Substitutions in a nanobody against a Knr4/Smi1-like protein

The target is the Knr4/Smi1-like domain-containing protein from Clostridium kluyveri.

Target sequence: MNVERELGVKLPDSYKEFLKNYNGARIFDYDGLDGFIILGTKDIPKVNKFAKATFEDDWLESIIIFAKYIGESNYLGFDGSKDESEYAVIDCFFEELPEDWSQIAINFDDFLEKVVEQQGKKFWLS

Starting nanobody, numbered sequentially along the chain: QVQLVESGGGSVQAGGSLRLSCVASGDIDRIAFMGWFRQAPGKEREGVAALDNLGTEIYYADSVKGRFTVSLDNAKNTVYLQMNSLKPEDTALYYCAATKLLISGPLDPGRYGYWGQGTQVTVSA

Every structure and binding outcome here comes from computation rather than measurement.

Problem 1. The binder's Asp29 and Glu57 form salt bridges with target Lys49 and Lys68, while its Leu102 rests against target Phe50, Tyr75 and Phe94. What does p.Asp29Tyr/p.Glu57Tyr/p.Leu102Phe do?

Solution. The step is predicted to be severely damaging, so the starting design remains the parent sequence. The model cannot place the variant reliably, perhaps because two target lysines lose their acidic partners.

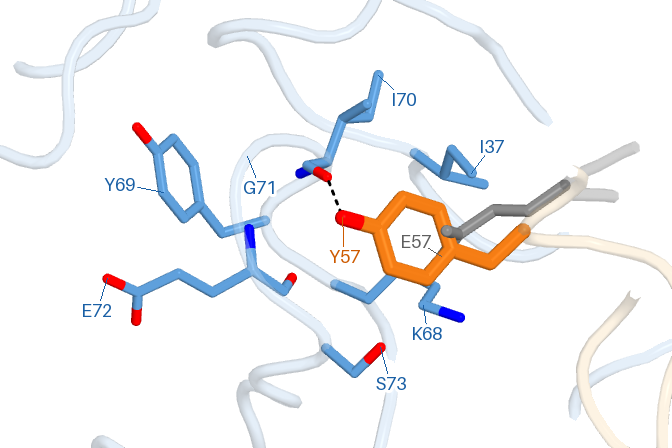
The p.Glu57Tyr site near target Ile37, Lys68 and Ile70, with the old side chain gray, the new one orange and target residues blue. Throughout, dashed lines are the polar contacts of just the one model drawn; the text follows the consensus of the predictions, so the two can differ.

Problem 2. Binder Phe33 grazes target Ser73, and binder Leu102 meets the target's three aromatic rings. How does p.Phe33Trp/p.Leu102Pro fare?

Solution. The pair is predicted to be beneficial and enters the parent sequence. Trp33 still only grazes Ser73, while Pro102 keeps target Tyr75 and Phe94 but gives up Phe50. The contacts do not explain the gain, though proline may usefully stiffen the CDR3 loop.

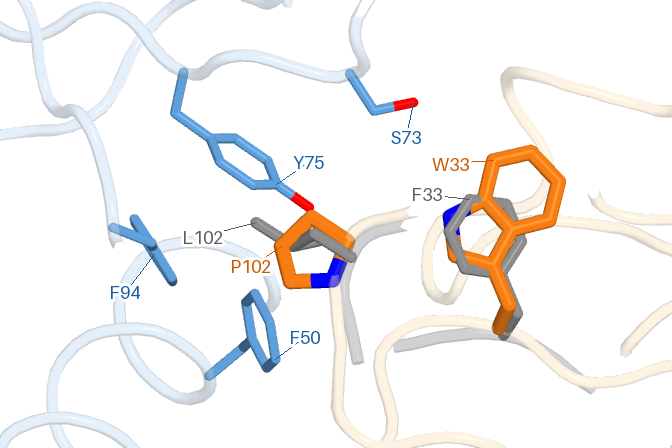
The substitutions p.Phe33Trp/p.Leu102Pro with target Phe50, Ser73, Tyr75 and Phe94.

Problem 3. Binder Tyr59 brushes target Gly32 and Ile70, and binder Pro102 lies against target Tyr75 and Phe94. What follows from p.Tyr59Phe/p.Pro102Leu?

Solution. This variant is less likely to bind, by the model, and is dropped. Phe59 has no lasting contact, while Leu102 reaches target Phe50, Ser73, Tyr75 and Phe94. Touching more residues need not mean fitting better. Both comparisons of leucine with proline point toward proline, although neither isolates it.

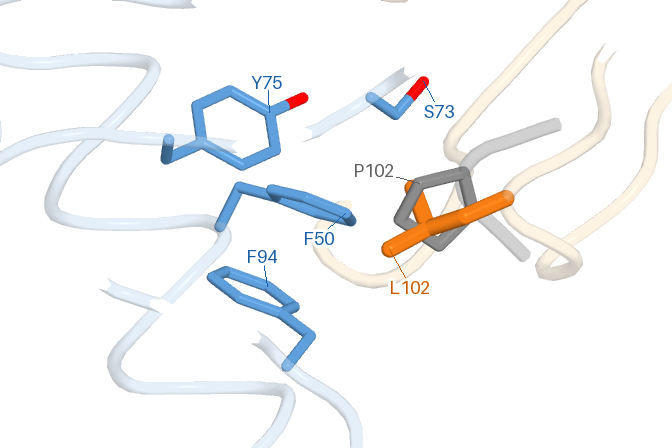
The substitution p.Pro102Leu beside target Phe50, Ser73, Tyr75 and Phe94.

Problem 4. In the binder's CDR2 loop, Thr56 touches target Ile37 and makes a backbone hydrogen bond to target Arg26. Binder Pro102 sits on Tyr75 and Phe94 of the target. What about p.Thr56Lys/p.Pro102His?

Solution. The prediction is strongly deleterious, and the parent sequence stays. Lys56 keeps the backbone bond and adds a salt bridge to target Asp43, while His102 contacts target Phe50 and Phe94 but loses Tyr75. A long side chain at 56 or a polar ring at 102 may cost more than the bridge returns.

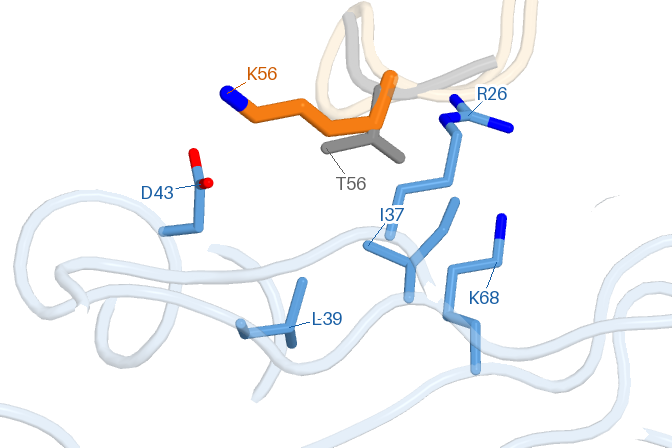
The substitution p.Thr56Lys among target Arg26, Ile37 and Asp43.

Problem 5. Binder Thr56 contacts target Arg26 and Ile37. Its neighbor Glu57 lies along target Ile37 and Ile70, pairs with Lys68 and hydrogen-bonds to Ser73. How does p.Thr56Trp/p.Glu57Ser compare?

Solution. Predicted to be highly damaging, it is set aside. Trp56 keeps the backbone bond, covers target Gly24, Arg26 and Ile37, and hydrogen-bonds to Asp43; binder Ser104 also gains contact with target Glu72. Ser57, however, offers Lys68 only a hydrogen bond. Losing glutamate's charge and packing may outweigh the additions.

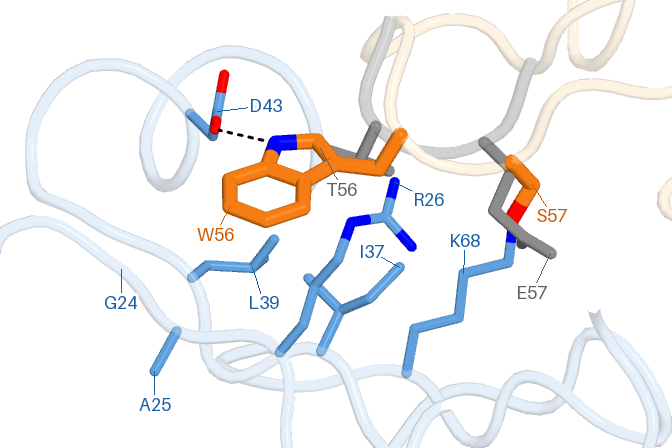
The substitutions p.Thr56Trp/p.Glu57Ser with target Arg26, Ile37, Asp43 and Lys68.

Problem 6. Binder Leu54 nestles among target Leu39, Asp43, Lys46 and Val47, while binder Thr56 meets target Arg26 and Ile37. What is the effect of p.Leu54Ile/p.Thr56Ser?

Solution. The step is predicted to be advantageous, and both substitutions carry forward. Ile54 leaves Leu39 but holds the other three residues, all on a target helix, and Ser56 preserves threonine's contacts. Different branching at 54 or one fewer methyl group at 56 may let CDR2 settle more comfortably.

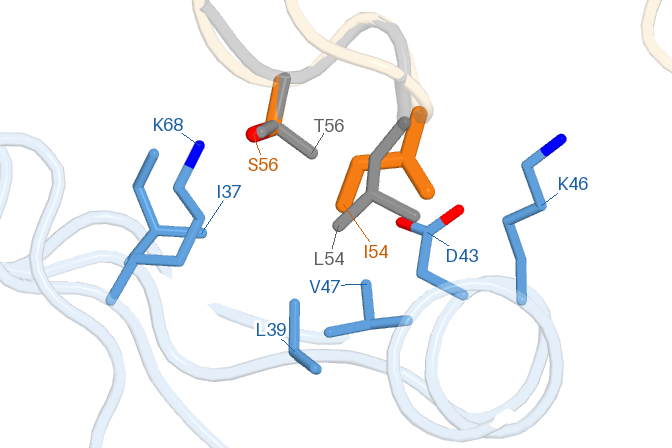
The substitutions p.Leu54Ile/p.Thr56Ser near target Ile37, Leu39, Asp43, Lys46 and Val47.

Problem 7. The binder's Ala32 touches target Phe50, its Ile54 leans on the target helix, and its Ser56 meets target Arg26 and Ile37. What happens with p.Ala32Asp/p.Ile54Leu/p.Ser56Glu?

Solution. Binding becomes far less likely, by the model, and the parent sequence stands. No dependable arrangement emerges. Since earlier parent sequences accommodate Leu54, suspicion falls on the new acids: Asp32 would face an aromatic ring, and Glu56 could approach the like charge of target Asp43.

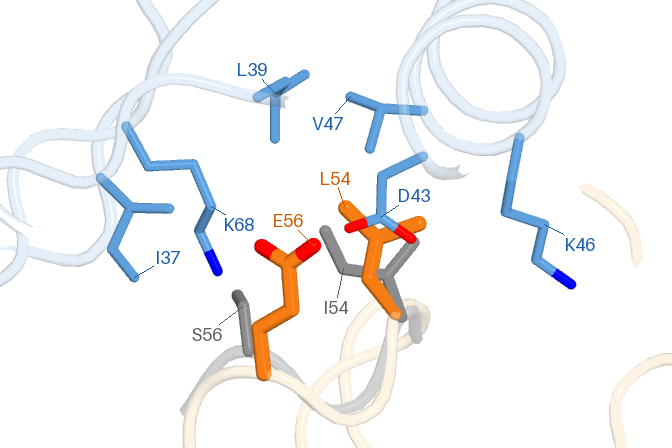
The substitutions p.Ile54Leu/p.Ser56Glu laid onto the parent's pose, with target Ile37, Asp43, Lys46 and Val47.

Problem 8. Binder Ile54 contacts target Asp43, Lys46 and Val47, whereas Lys100 in CDR3 only skims target Phe50. Where does p.Ile54Asn/p.Lys100Trp lead?

Solution. This pair is predicted to be very deleterious and is discarded. Its position on the target is uncertain. Polar asparagine may replace isoleucine's nonpolar packing poorly, or the bulky tryptophan may disturb CDR3.

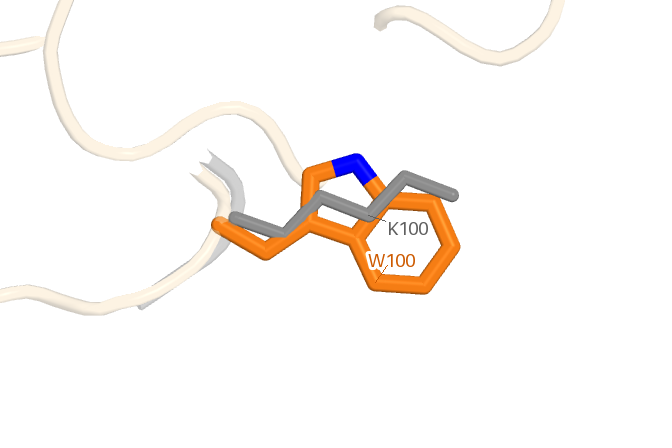
The substitution p.Lys100Trp, with no target residue near enough to draw.

Problem 9. Arg30 in the binder's CDR1 loop lies against target Ala53, hydrogen-bonds to its backbone and forms a salt bridge with target Glu56. Binder Asn53 lightly touches target Lys46, Val47, Phe50 and Tyr75. How does p.Arg30Met/p.Asn53Met fare?

Solution. By the model, it is much less likely to bind, so neither substitution is kept. There is no trustworthy complex to inspect, but methionine cannot reproduce arginine's charge pairing, which plausibly contributes.

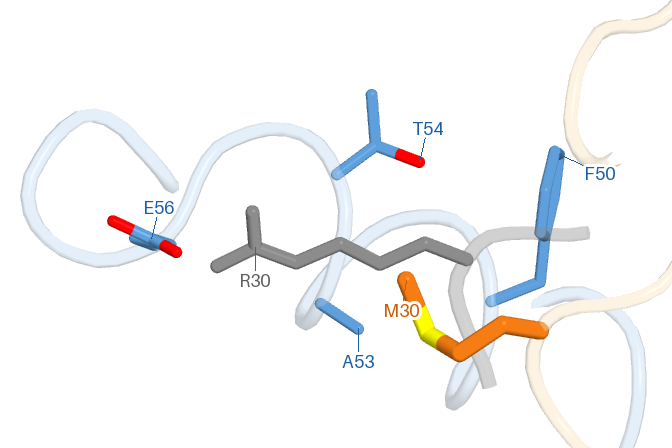
The substitution p.Arg30Met beside target Phe50, Ala53, Thr54 and Glu56.

Problem 10. In CDR3, binder Lys100 skims target Phe50, while binder Leu101 and Arg111 make no consistent target contact. What does p.Lys100Leu/p.Leu101Lys/p.Arg111Leu do?

Solution. The trio is predicted to be beneficial and joins the parent sequence. Leu100 still only skims Phe50, the other two remain unengaged, and the binder's framework Asn74 loses a hydrogen bond to target Lys46. These contacts leave the gain unexplained; an indirect effect on loop shape or charge is possible.

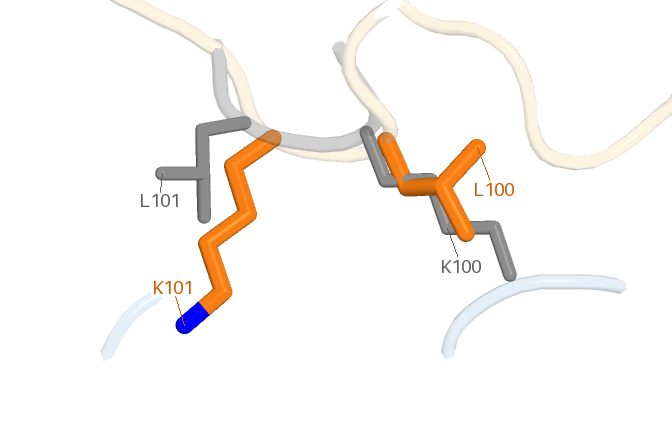
The substitutions p.Lys100Leu/p.Leu101Lys, with no target residue near enough to draw.

Problem 11. Binder Arg30 touches target Ala53 and pairs with Glu56, binder Asp52 forms a salt bridge with target Lys68, and binder Ser104 brushes target Gly71, Glu72 and Ser73. What comes of p.Arg30Ile/p.Asp52His/p.Ser104Gly?

Solution. The model finds it severely damaging, and the parent sequence is unchanged. The variant has no convincing placement. Removing two salt bridges is a likely cause, and glycine may also loosen CDR3.

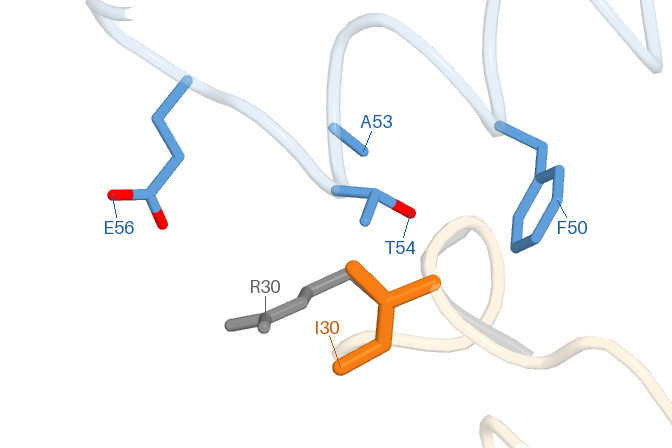
The substitution p.Arg30Ile laid onto the parent's pose, near target Ala53 and Glu56.

Problem 12. Binder Ile31 grazes target Phe50, and binder Pro102 sits against target Ser73, Tyr75 and Phe94. How does p.Ile31Phe/p.Pro102Asp compare?

Solution. It is rejected, with a strongly deleterious prediction and no reliable binding geometry. Burying aspartate's charge against aromatic rings is probably costly, though the larger Phe31 could also distort CDR1.

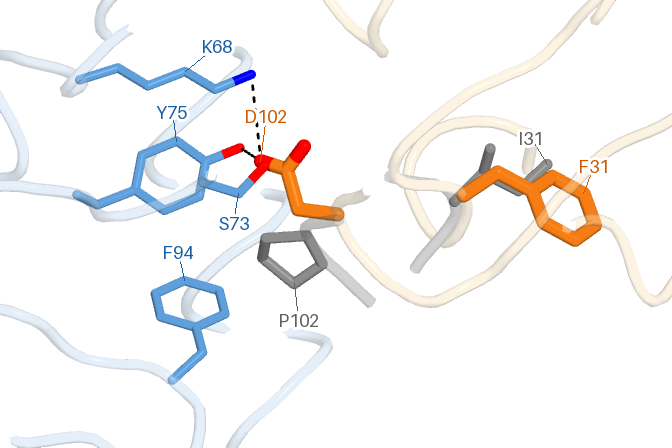
The substitutions p.Ile31Phe/p.Pro102Asp with target Lys68, Ser73, Tyr75 and Phe94.

Problem 13. Binder Ala32 rests on target Phe50, and binder Asp52 pairs with target Lys68. What is the effect of p.Ala32Lys/p.Asp52Tyr?

Solution. The variant is far less likely to bind, by the model, and goes no further. With its placement unresolved, two explanations remain plausible: lysine crowds a spot suited to a methyl group, and tyrosine deprives Lys68 of a countercharge.

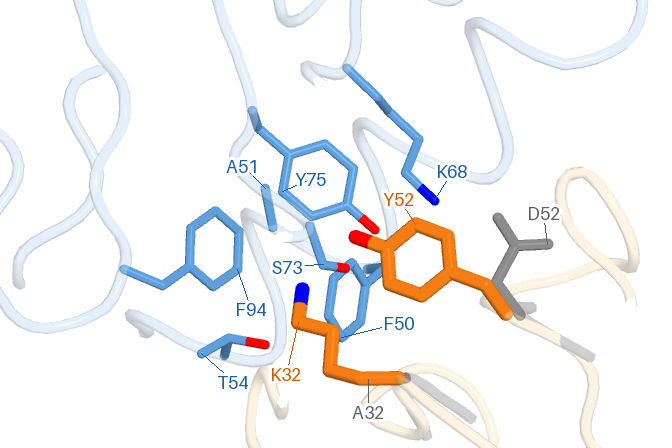
The substitutions p.Ala32Lys/p.Asp52Tyr laid onto the parent's pose, with target Phe50, Lys68 and Tyr75.

Problem 14. Binder Asp29 and Asp52 pair with target Lys49 and Lys68, while binder Asn53 brushes the target helix and Tyr75. What happens with p.Asp29Ser/p.Asp52Glu/p.Asn53Thr?

Solution. The step is predicted to be highly damaging, so the parent sequence holds. The model settles on no credible complex. Serine removes the charge facing Lys49, and glutamate, although still acidic, may be too long for position 52.

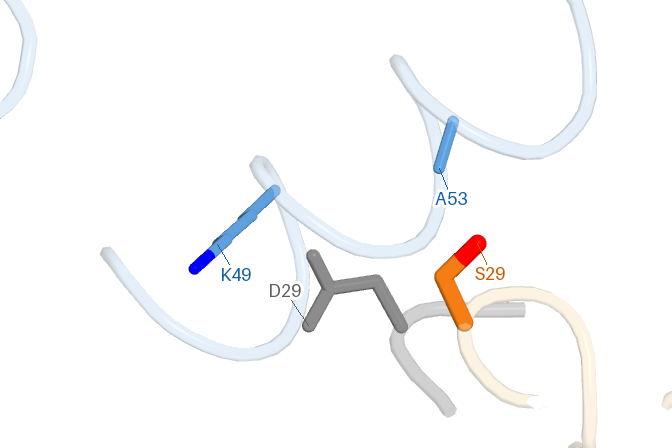
The substitution p.Asp29Ser near target Lys49 and Ala53.

Problem 15. Binder Asp29 bridges to target Lys49, and binder Glu57 bridges to target Lys68 while lying along Ile37 and Ile70. What does p.Asp29Asn/p.Glu57Arg do?

Solution. Predicted to be sharply deleterious, it is not retained. Asn29 still touches Lys49. Arg57 keeps both isoleucine contacts and hydrogen-bonds to the Ile70 backbone, and binder Ser56 gains a hydrogen bond to Lys68. Yet both salt bridges vanish and Arg57 sits near the positive target Arg26, suggesting a charge mismatch.

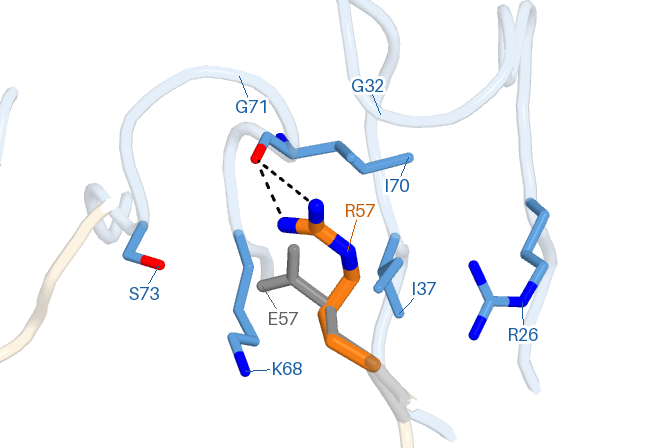
The substitution p.Glu57Arg among target Arg26, Ile37, Lys68 and Ile70.

Problem 16. Binder Arg30 contacts target Ala53 and pairs with Glu56, and binder Asn53 lightly touches target Lys46, Val47, Phe50 and Tyr75. How does p.Arg30Gly/p.Asn53His fare?

Solution. The model rates it much less likely to bind, and the parent sequence stays. His53 presses against Val47 and Phe50 and makes a backbone hydrogen bond to Lys46. Binder Glu57 and Asn74 gain hydrogen bonds to the target's Gly71 backbone and Lys46, respectively. Gly30, however, merely grazes Phe50 and Ala53, and the lost salt bridge may outweigh these gains.

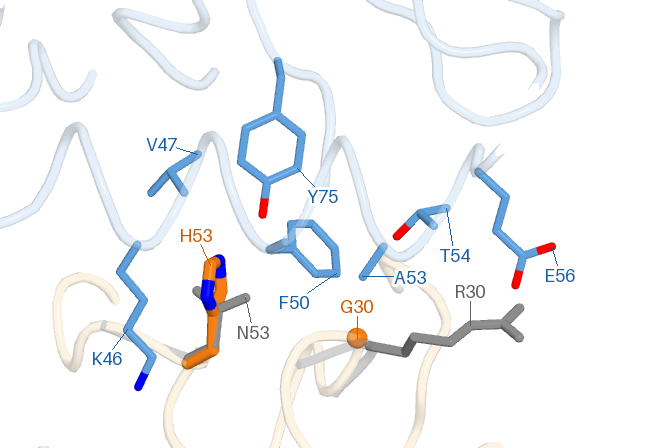
The substitutions p.Arg30Gly/p.Asn53His with target Lys46, Val47, Phe50, Ala53 and Glu56.

The best design comes from step 10 and carries p.Phe33Trp/p.Leu54Ile/p.Thr56Ser/p.Lys100Leu/p.Leu101Lys/p.Leu102Pro/p.Arg111Leu. By the model, it is far more likely to bind than the starting nanobody, and its interface is predicted with confidence.

Final sequence: QVQLVESGGGSVQAGGSLRLSCVASGDIDRIAWMGWFRQAPGKEREGVAALDNIGSEIYYADSVKGRFTVSLDNAKNTVYLQMNSLKPEDTALYYCAATLKPISGPLDPGLYGYWGQGTQVTVSA

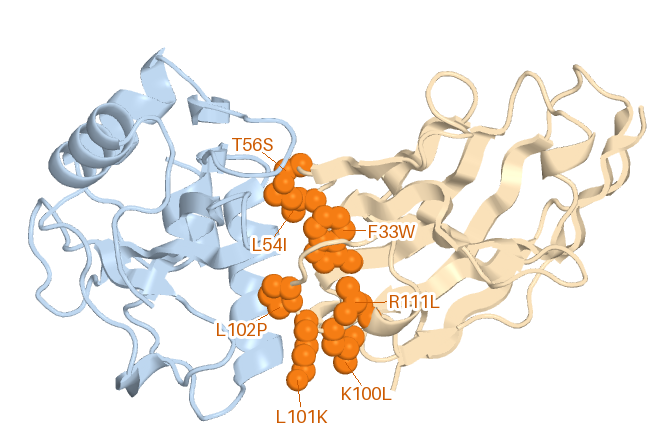
The whole final complex, with the target pale blue, the binder pale orange and side chains that differ from the start as orange spheres.

What does this target want? Every step changes several residues, so individual preferences are inferences. The predictions favor matched charges: binder Asp29 for target Lys49, binder Arg30 for target Glu56, and binder Asp52 and Glu57 for target Lys68. Every variant that alters one of these four is predicted to be much worse.

Around those pairs, the predictions favor modestly sized side chains. On the binder, that means small Ala32 against target Phe50, nonpolar Ile54 against the target helix, and small Ser56 beside target Ile37, with a backbone bond to Arg26. In CDR3, compact Pro102 meets target Ser73, Tyr75 and Phe94, and its neighbor Ile103 adds a backbone hydrogen bond to Ser73.

The predictions argue against charged side chains at binder positions 32 and 102, large or charged ones at 56, a polar one at 54 and a positive one at 57. They also discourage trading an existing salt bridge for extra packing or hydrogen bonds.